The site on this target, the allosteric (dimerisation) domain of the Dietzia 2-isopropylmalate synthase LeuA, poses a problem of mixed chemistry. Greasy side chains lie among glutamates, small polar groups and the exposed backbone at the start of a helix. A binder has to cover the nonpolar surface while offering partners to the polar groups it takes away from water. All structures and binding effects described here are computed predictions, not measurements.

The target sequence is MEQFTRTFTAAQAESHSPASSRTTTERRIHPYTRRFERPLPPAFAAESAGMTWRTFCSTYAPENGPLRLRDWNDRALGRGEHHFEAIFSTTCSDASAVRAQATASGAIAACSEMLHGLGYGIEIERFHQHHRGSTWATMLYCTTGGNPEGAWAIGLGENSAEASVKAMLSAVARLY

The starting binder, a 78-residue minibinder, is RRRRREEDEEEEEQIQTLFRIPMRELRKKFKKLKRKRKSDGGSPKGKKKIKKIRYLMRRMANKALDEFQKFLSRQDEQ

Co-folded model of the target and the binder:
């Protein structure tokens, strides 16, 4: 079957109803803000306006990127240094999981070194992070080194580091 | 003074100065260096300098983000 099925949401619910006030039906809280009670950065909010939560996540946290986080751990080495290890699943082959490691002071630096070594180097231009309960969200605006055009990406996790690593992998999916 | 040593110390001082500048200003300086290299035809020495500065800027930015993330993780607010 080569046809695809669209998952549909607020766009279908925006059918034209001239009898109701258009300002009332068009005023919506962004689904991110509804969940985290925090605004998105203005540029991100504008770019993603009108999306449902499902569309927002599939766009900015795609599950089909070249690398997906399968395992992440670290060990302290002392003096603020850590050894990080990761296993990334790939979408190119069922058998290809990639192992990476880095020594760094934190997860963002470690993941950046891992991605650069794998040929998926990104540069983080903007960083935002929120949490509500045990759910953390990291939002990034990233570029690659040679292209000035960047992309927004989001990662959701059970802690701040996991959310940030996932956001970086989402950025790779959007830029590569 | 030994020229190599003076060049290394100058470079470290430039980097330390960049550390004190907000990331927005650091990015502006990097973009200015990139435009200059483009207009000058991109000498080999200029290419290596830009690559080294980009690498150092990335390391500094990511370290700062890790520190900022640690600060956010310590908040009690839910």

The binder meets the site mainly through its third helix. Each trial is compared with the reference, the best design so far, which is initially the starting binder. Substitutions are always in the binder.

Trial 1 makes Asp66Ala and Gln69His. Asp66 lies against the target's Gly106 and Ile108 and hydrogen-bonds to the backbone of Ala107, Ile108 and Ala109. Gln69 hydrogen-bonds to the target's Gln129 and Ser164 and rests on Ser160. Carrying both substitutions, the binder is predicted to bind far worse than the reference, and no reliable placement emerges. Backbone NH groups at the start of a helix lack partners within it, and a carboxylate suits them well. Alanine cannot do that job, though histidine at 69 may share the blame.

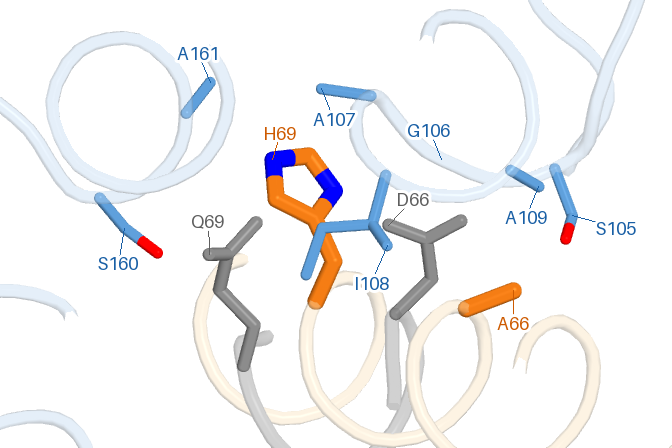
Asp66Ala and Gln69His near target residues Ser105 to Ala109, Ser160 and Ala161, with old side chains gray, new ones orange and the target's residues blue. The close-ups each come from a single predicted structure, whose polar contacts are dashed; the text follows the consensus of the predictions, so the two can differ.

Trial 2 combines Asn62Tyr, Asp66Val and Gln69Asn. Alongside the two polar residues just described, Asn62 touches the target's Ile108 and Ala109 and hydrogen-bonds to Ser112. Predicted affinity is greatly diminished, again without a dependable pose. Valine's side chain cannot accept hydrogen bonds, asparagine has less reach than glutamine, and tyrosine adds bulk, so any of the three could be responsible.

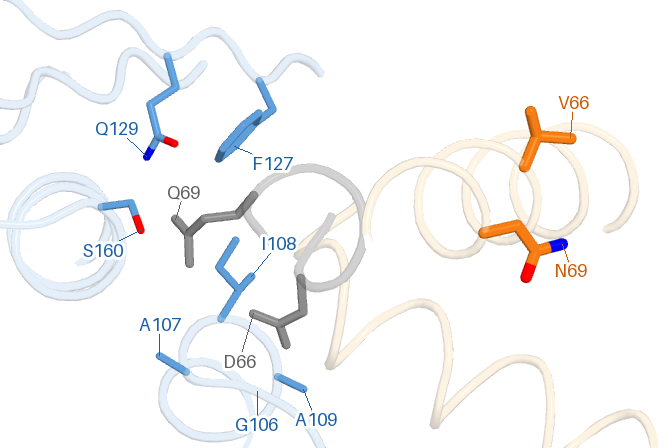
Gln69Asn and Asp66Val laid onto the reference pose, with target residues Gly106 to Ala109, Phe127, Gln129 and Ser160.

Trial 3 introduces Arg54His and Glu77Arg, at third-helix positions with no lasting target contact. Modelled binding holds steady, and the reference stands. His54 touches and hydrogen-bonds to the target's Glu123, while Arg77 remains unengaged. A new hydrogen bond need not be a net gain, since both partners must give up water to form it.

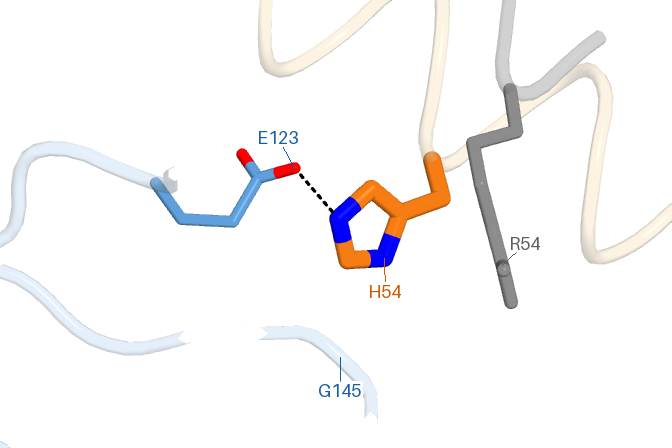
Arg54His beside the target's Glu123 and Gly145.

Trial 4 brings Arg27Ser, Lys63Glu and Gln69Asp. Arg27, in the second helix, only grazes the target's Glu125, and Lys63 brushes Ser105, whereas Gln69 is hydrogen-bonded to Gln129 and Ser164. Computed binding is much weaker, and the pose is uncertain. Gln69Asp is the likeliest cause, as aspartate is shorter and lacks the amide's hydrogen-bond donor. All three changes also make the binder more negative, which may matter beside the target's glutamates.

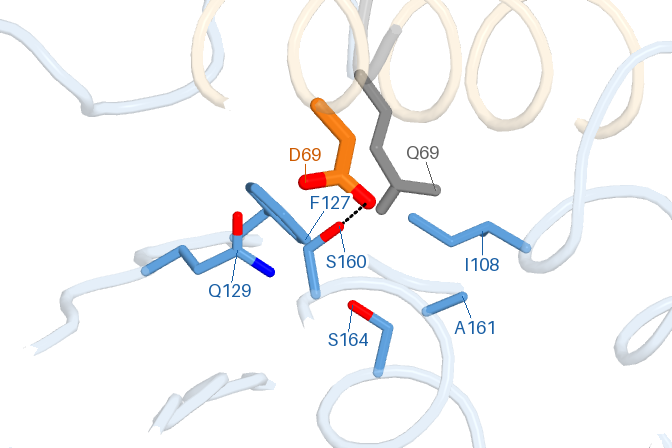
Gln69Asp among the target's Ile108, Phe127, Gln129, Ser160, Ala161 and Ser164.

Trial 5 makes Leu65Ala and Phe68Thr. Leu65 sits against the target's Ile108, Ile124 and Phe127, and Phe68 also leans on Phe127. With this pair, the binder is predicted to bind better, and it becomes the reference. Ala65 still touches Ile108 and Phe127, and Thr68 still meets Phe127. Elsewhere, the binder's Gln16 now reaches the target's His128, and its Phe19 reaches Glu125 and Arg126. Smaller side chains may let the binder settle closer to the target's strand, although neither substitution can be credited alone.

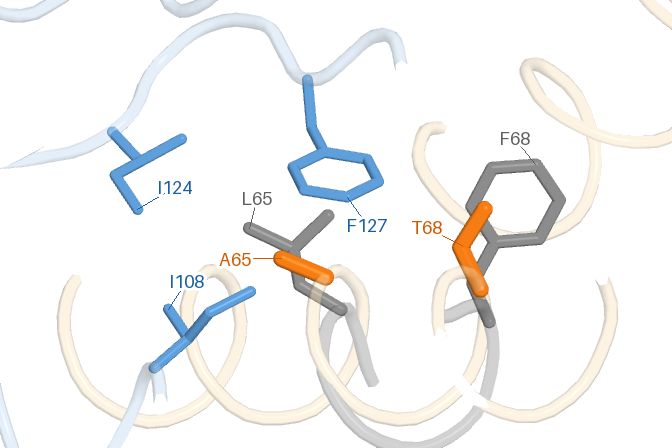
Leu65Ala and Phe68Thr facing the target's Ile108, Ile124 and Phe127.

Trial 6 combines Phe30Tyr, Ala64Leu and Ser73Glu. Of the old residues, only Ser73 engages the target, through a hydrogen bond to Ser160. Predicted affinity improves, and all three are carried forward. Glu73 keeps that bond and also lies against Ser160, Tyr30 skims the target's Gly146, and Leu64 makes no steady contact. The binder's Gln16 loses its hold on Phe127 and His128, and Phe19 leaves Glu125. Glutamate's longer reach may help, as may the greater helix propensity it has over serine, but the contacts do not single out a cause.

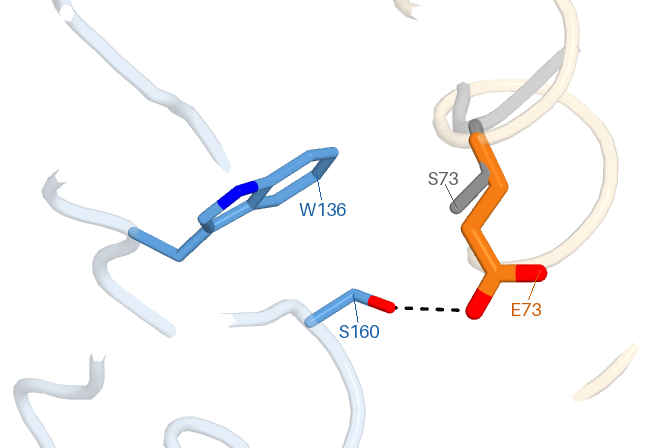
Ser73Glu near the target's Trp136 and Ser160.

Trial 7 introduces Arg27Asn, Arg54Gly and Asn62Glu. In the current reference, Arg27 forms a salt bridge with the target's Glu125, Arg54 pairs with Glu123 and touches Gly145, and Asn62 meets Ala109 and Ser112. Modelled binding deteriorates. Asn27 and Gly54 lose touch with the target, the pose shifts, and the binder's Arg58 loses its salt bridge to Glu113, although Glu62 keeps the hydrogen bond to Ser112. Removing positive charge and adding negative charge probably suits this acidic surface poorly, and glycine may also loosen the helix.

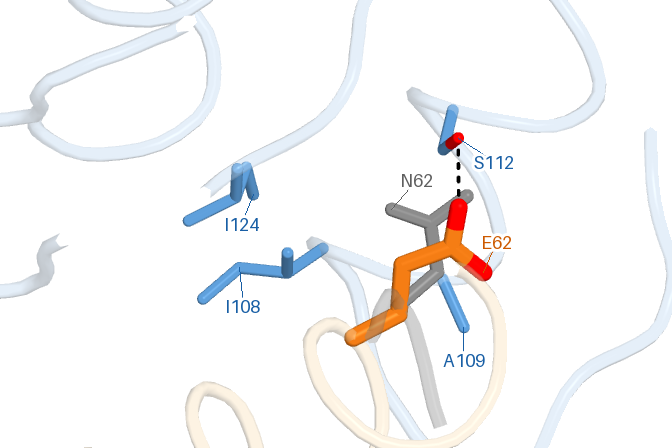
Asn62Glu with the target's Ile108, Ala109, Ser112 and Ile124.

Trial 8 makes Lys70Arg and Asp76Asn. Lys70 hydrogen-bonds to the backbone of the target's Ser105, while Asp76 rests on His131 and Trp136 and hydrogen-bonds to His131. Computed binding is essentially unaltered, so neither is kept. Arg70 makes the same backbone bond, and Asn76 stays against both rings without the hydrogen bond. Either long basic residue seems to serve at 70, and the charge and hydrogen bond at 76 appear dispensable.

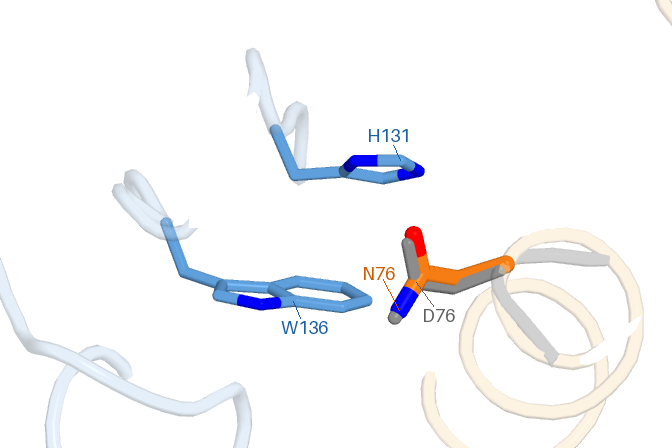
Asp76Asn against the target's His131 and Trp136.

Trial 9 brings Glu9Thr, Asp66Asn and Gln69Leu. Glu9, in the first helix, has no steady target contact, while Asp66 holds the backbone of Ala107 to Ala109 and Gln69 links Gln129 and Ser164. Carrying these substitutions, the binder is expected to bind far worse, and it finds no convincing pose. Asparagine keeps aspartate's shape but gives up its charge and trades an acceptor for a donor, a poor match for backbone NH groups. Leucine offers no side-chain hydrogen bonds. Both losses are plausible causes, and this trial cannot separate them.

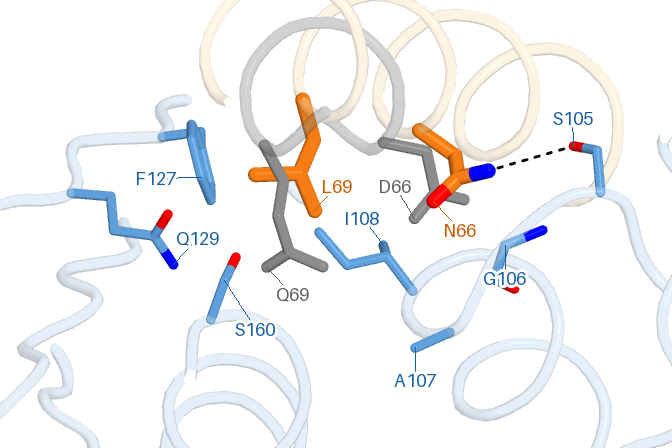
Gln69Leu and Asp66Asn with target residues Ser105 to Ile108, Phe127, Gln129 and Ser160.

Trial 10 combines Arg5Asp, Arg58Lys and Ala65Arg. Arg5 has no regular partner, Arg58 pairs with the target's Glu113 and lies across His116 and Glu123, and Ala65 touches Ile108 and Phe127. Predicted affinity falls sharply. The pose shifts, and Lys58 merely brushes its neighbours, without the salt bridge. Asp5 pairs with the target's Arg126, and Arg65 reaches Ile108, Ile124, Phe127 and the backbone of Glu125, but these gains do not compensate. A large charged residue in the greasy patch may displace the helix, and lysine may be a poor stand-in for arginine's broad, flat head.

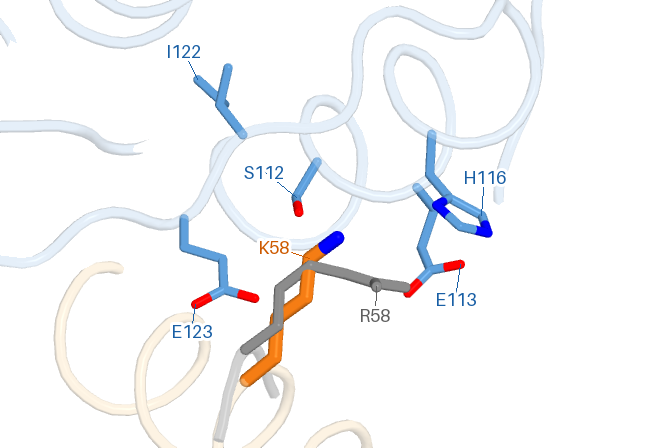
Arg58Lys near the target's Ser112, Glu113, His116, Ile122 and Glu123.

Trial 11 introduces Ala65Val, Asp66Lys and Lys70Gln. The old residues respectively touch the target's Ile108 and Phe127, hold the start of its helix, and bond to the Ser105 backbone. Modelled binding deteriorates greatly, with no trustworthy pose. Asp66Lys is the strongest suspect, since it points a positive charge at backbone groups that favor a negative one. Its presence leaves the effects of Val65 and Gln70 unknown.

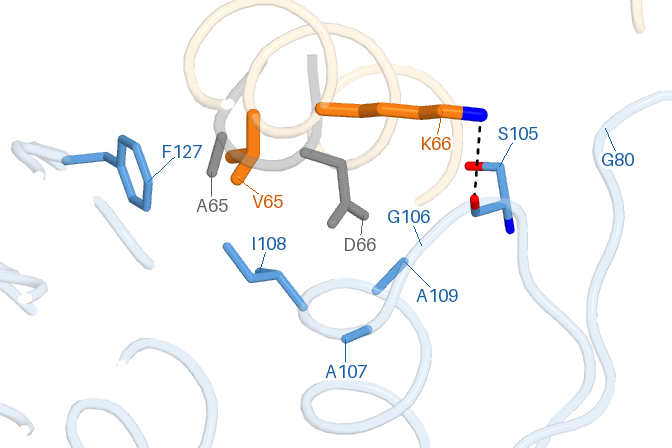
Asp66Lys and Ala65Val with the target's Gly80, Ser105 to Ala109 and Phe127.

Trial 12 makes Asp8Glu, Met23Arg and Asp76Val. Asp8 and Met23 have no steady target contact, while Asp76 meets His131 and Trp136. Computed binding is tighter, and this variant becomes the reference. Val76 lies against both rings without hydrogen bonding, and the binder's Leu72 now touches Trp136 too. Glu8 and Arg23 stay unengaged, but the binder's Lys34 and Arg37 take over from Arg27 in pairing with Glu125. Because neutral asparagine brought no gain at 76, nonpolar character may be what helps beside these rings, though valine is not tested alone.

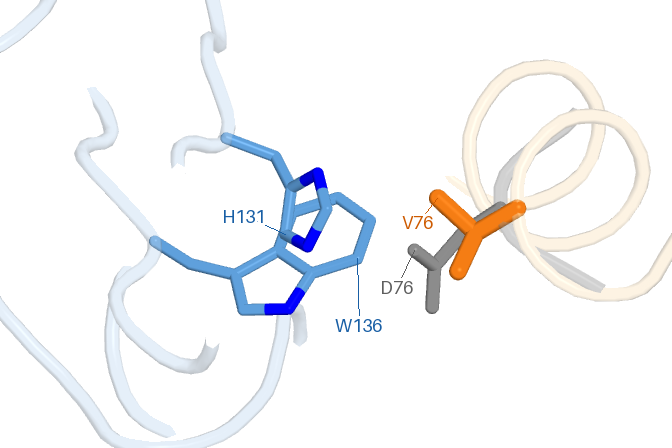
Asp76Val against the target's His131 and Trp136.

Trial 13 combines Lys34Arg, Lys49Ala and Asn62Ala. Lys34 pairs with the target's Glu125, Lys49 has no steady contact, and Asn62 touches Ile108 and Ala109 while bonding to Ser112. With these changes, the binder is predicted to bind worse. Ala62 keeps the nonpolar contacts but cannot make the hydrogen bond. Arg34 and Arg37 no longer engage Glu125, which pairs instead with the binder's Arg23 and Arg27, and Leu72 leaves Trp136. Since Glu125 still has partners, the lost Ser112 bond is a reasonable suspect.

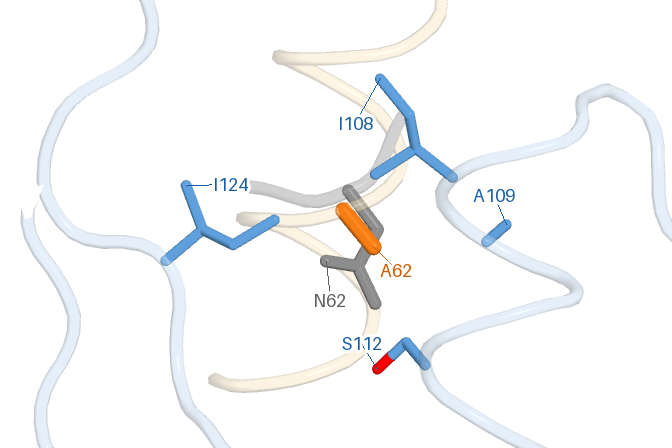
Asn62Ala with the target's Ile108, Ala109, Ser112 and Ile124.

Trial 14 brings Glu12Asp, Asn62Ala and Glu77Arg. Only Asn62, with its bond to Ser112, is in steady contact with the target. Predicted affinity is diminished. Ala62 again touches Ile108 and Ala109 without that bond, Asp12 grazes the target's His130, and Arg77 stays free. The binder's Gln16 regains Phe127 and His128, but the Lys34 and Arg37 salt bridges and the Leu72 contact with Trp136 disappear. Two setbacks sharing Asn62Ala suggest that the hydrogen bond helps hold the binder in register.

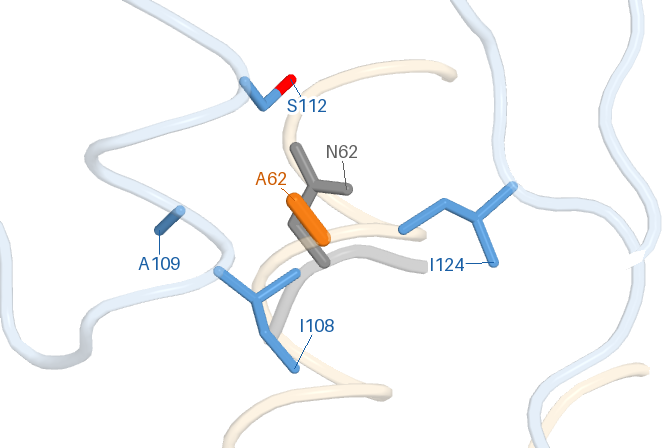
Asn62Ala beside the target's Ile108, Ala109, Ser112 and Ile124.

Trial 15 introduces Glu9Asp, Ile50Phe and Arg54His. Glu9 and Ile50 have no steady target contact, whereas Arg54 pairs with Glu123 and touches Gly145. Modelled binding deteriorates. Asp9 and Phe50 remain unengaged, and His54 bonds to the Gly145 backbone instead of pairing with Glu123. The binder's Tyr30 and Arg37 move onto Glu123, but Arg58 loses Glu113 and His116, and Asn62 loses Ile108. Arg54His is tolerated in trial 3, where the arginine has no partner, so its cost may depend on there being a salt bridge to lose.

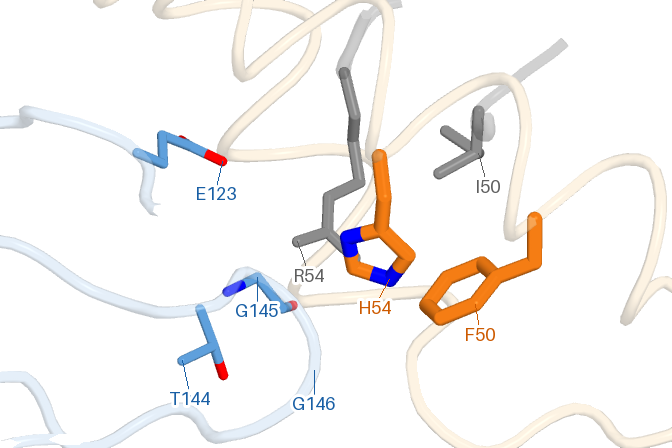
Arg54His and Ile50Phe near the target's Glu123, Thr144, Gly145 and Gly146.

The best design overall comes from trial 12 and carries Asp8Glu, Met23Arg, Phe30Tyr, Ala64Leu, Leu65Ala, Phe68Thr, Ser73Glu and Asp76Val. It is predicted to bind far better than the starting binder, with a confidently modelled interface.

Its sequence is RRRRREEEEEEEEQIQTLFRIPRRELRKKYKKLKRKRKSDGGSPKGKKKIKKIRYLMRRMANKLADETQKFLERQVEQ

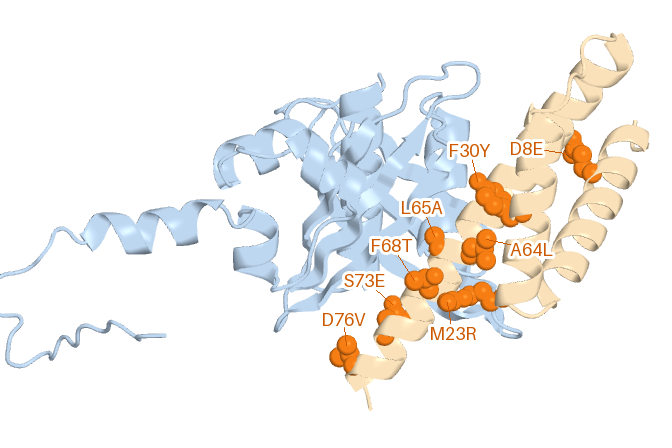
The final complex, with the target pale blue, the binder pale orange and the side chains that differ from the start as orange spheres.

The predictions favor a binder helix anchored by Asp66, against the backbone of the target's Ala107 to Ala109, and Gln69, between Gln129 and Ser164. Every variant changing either loses its reliable pose, though neither is changed alone. Around them, the favored residues are Asn62 for the target's Ser112, lysine or arginine at 70 for the Ser105 backbone, and Glu73 for Ser160. The compact pair Ala65 and Thr68 suits the Ile108 and Phe127 patch, while nonpolar Leu72 and Val76 suit the area around Trp136 and His131.

Along the acidic edge, the predictions favor Arg58 for the target's Glu113, Arg54 for Glu123, and basic second-helix residues such as Lys34 and Arg37 for Glu125. With the caution that every trial mixes substitutions, they argue against replacing the polar anchors, putting a large charged residue at 65, removing the hydrogen bond at 62, or stripping the arginines that face the target's glutamates.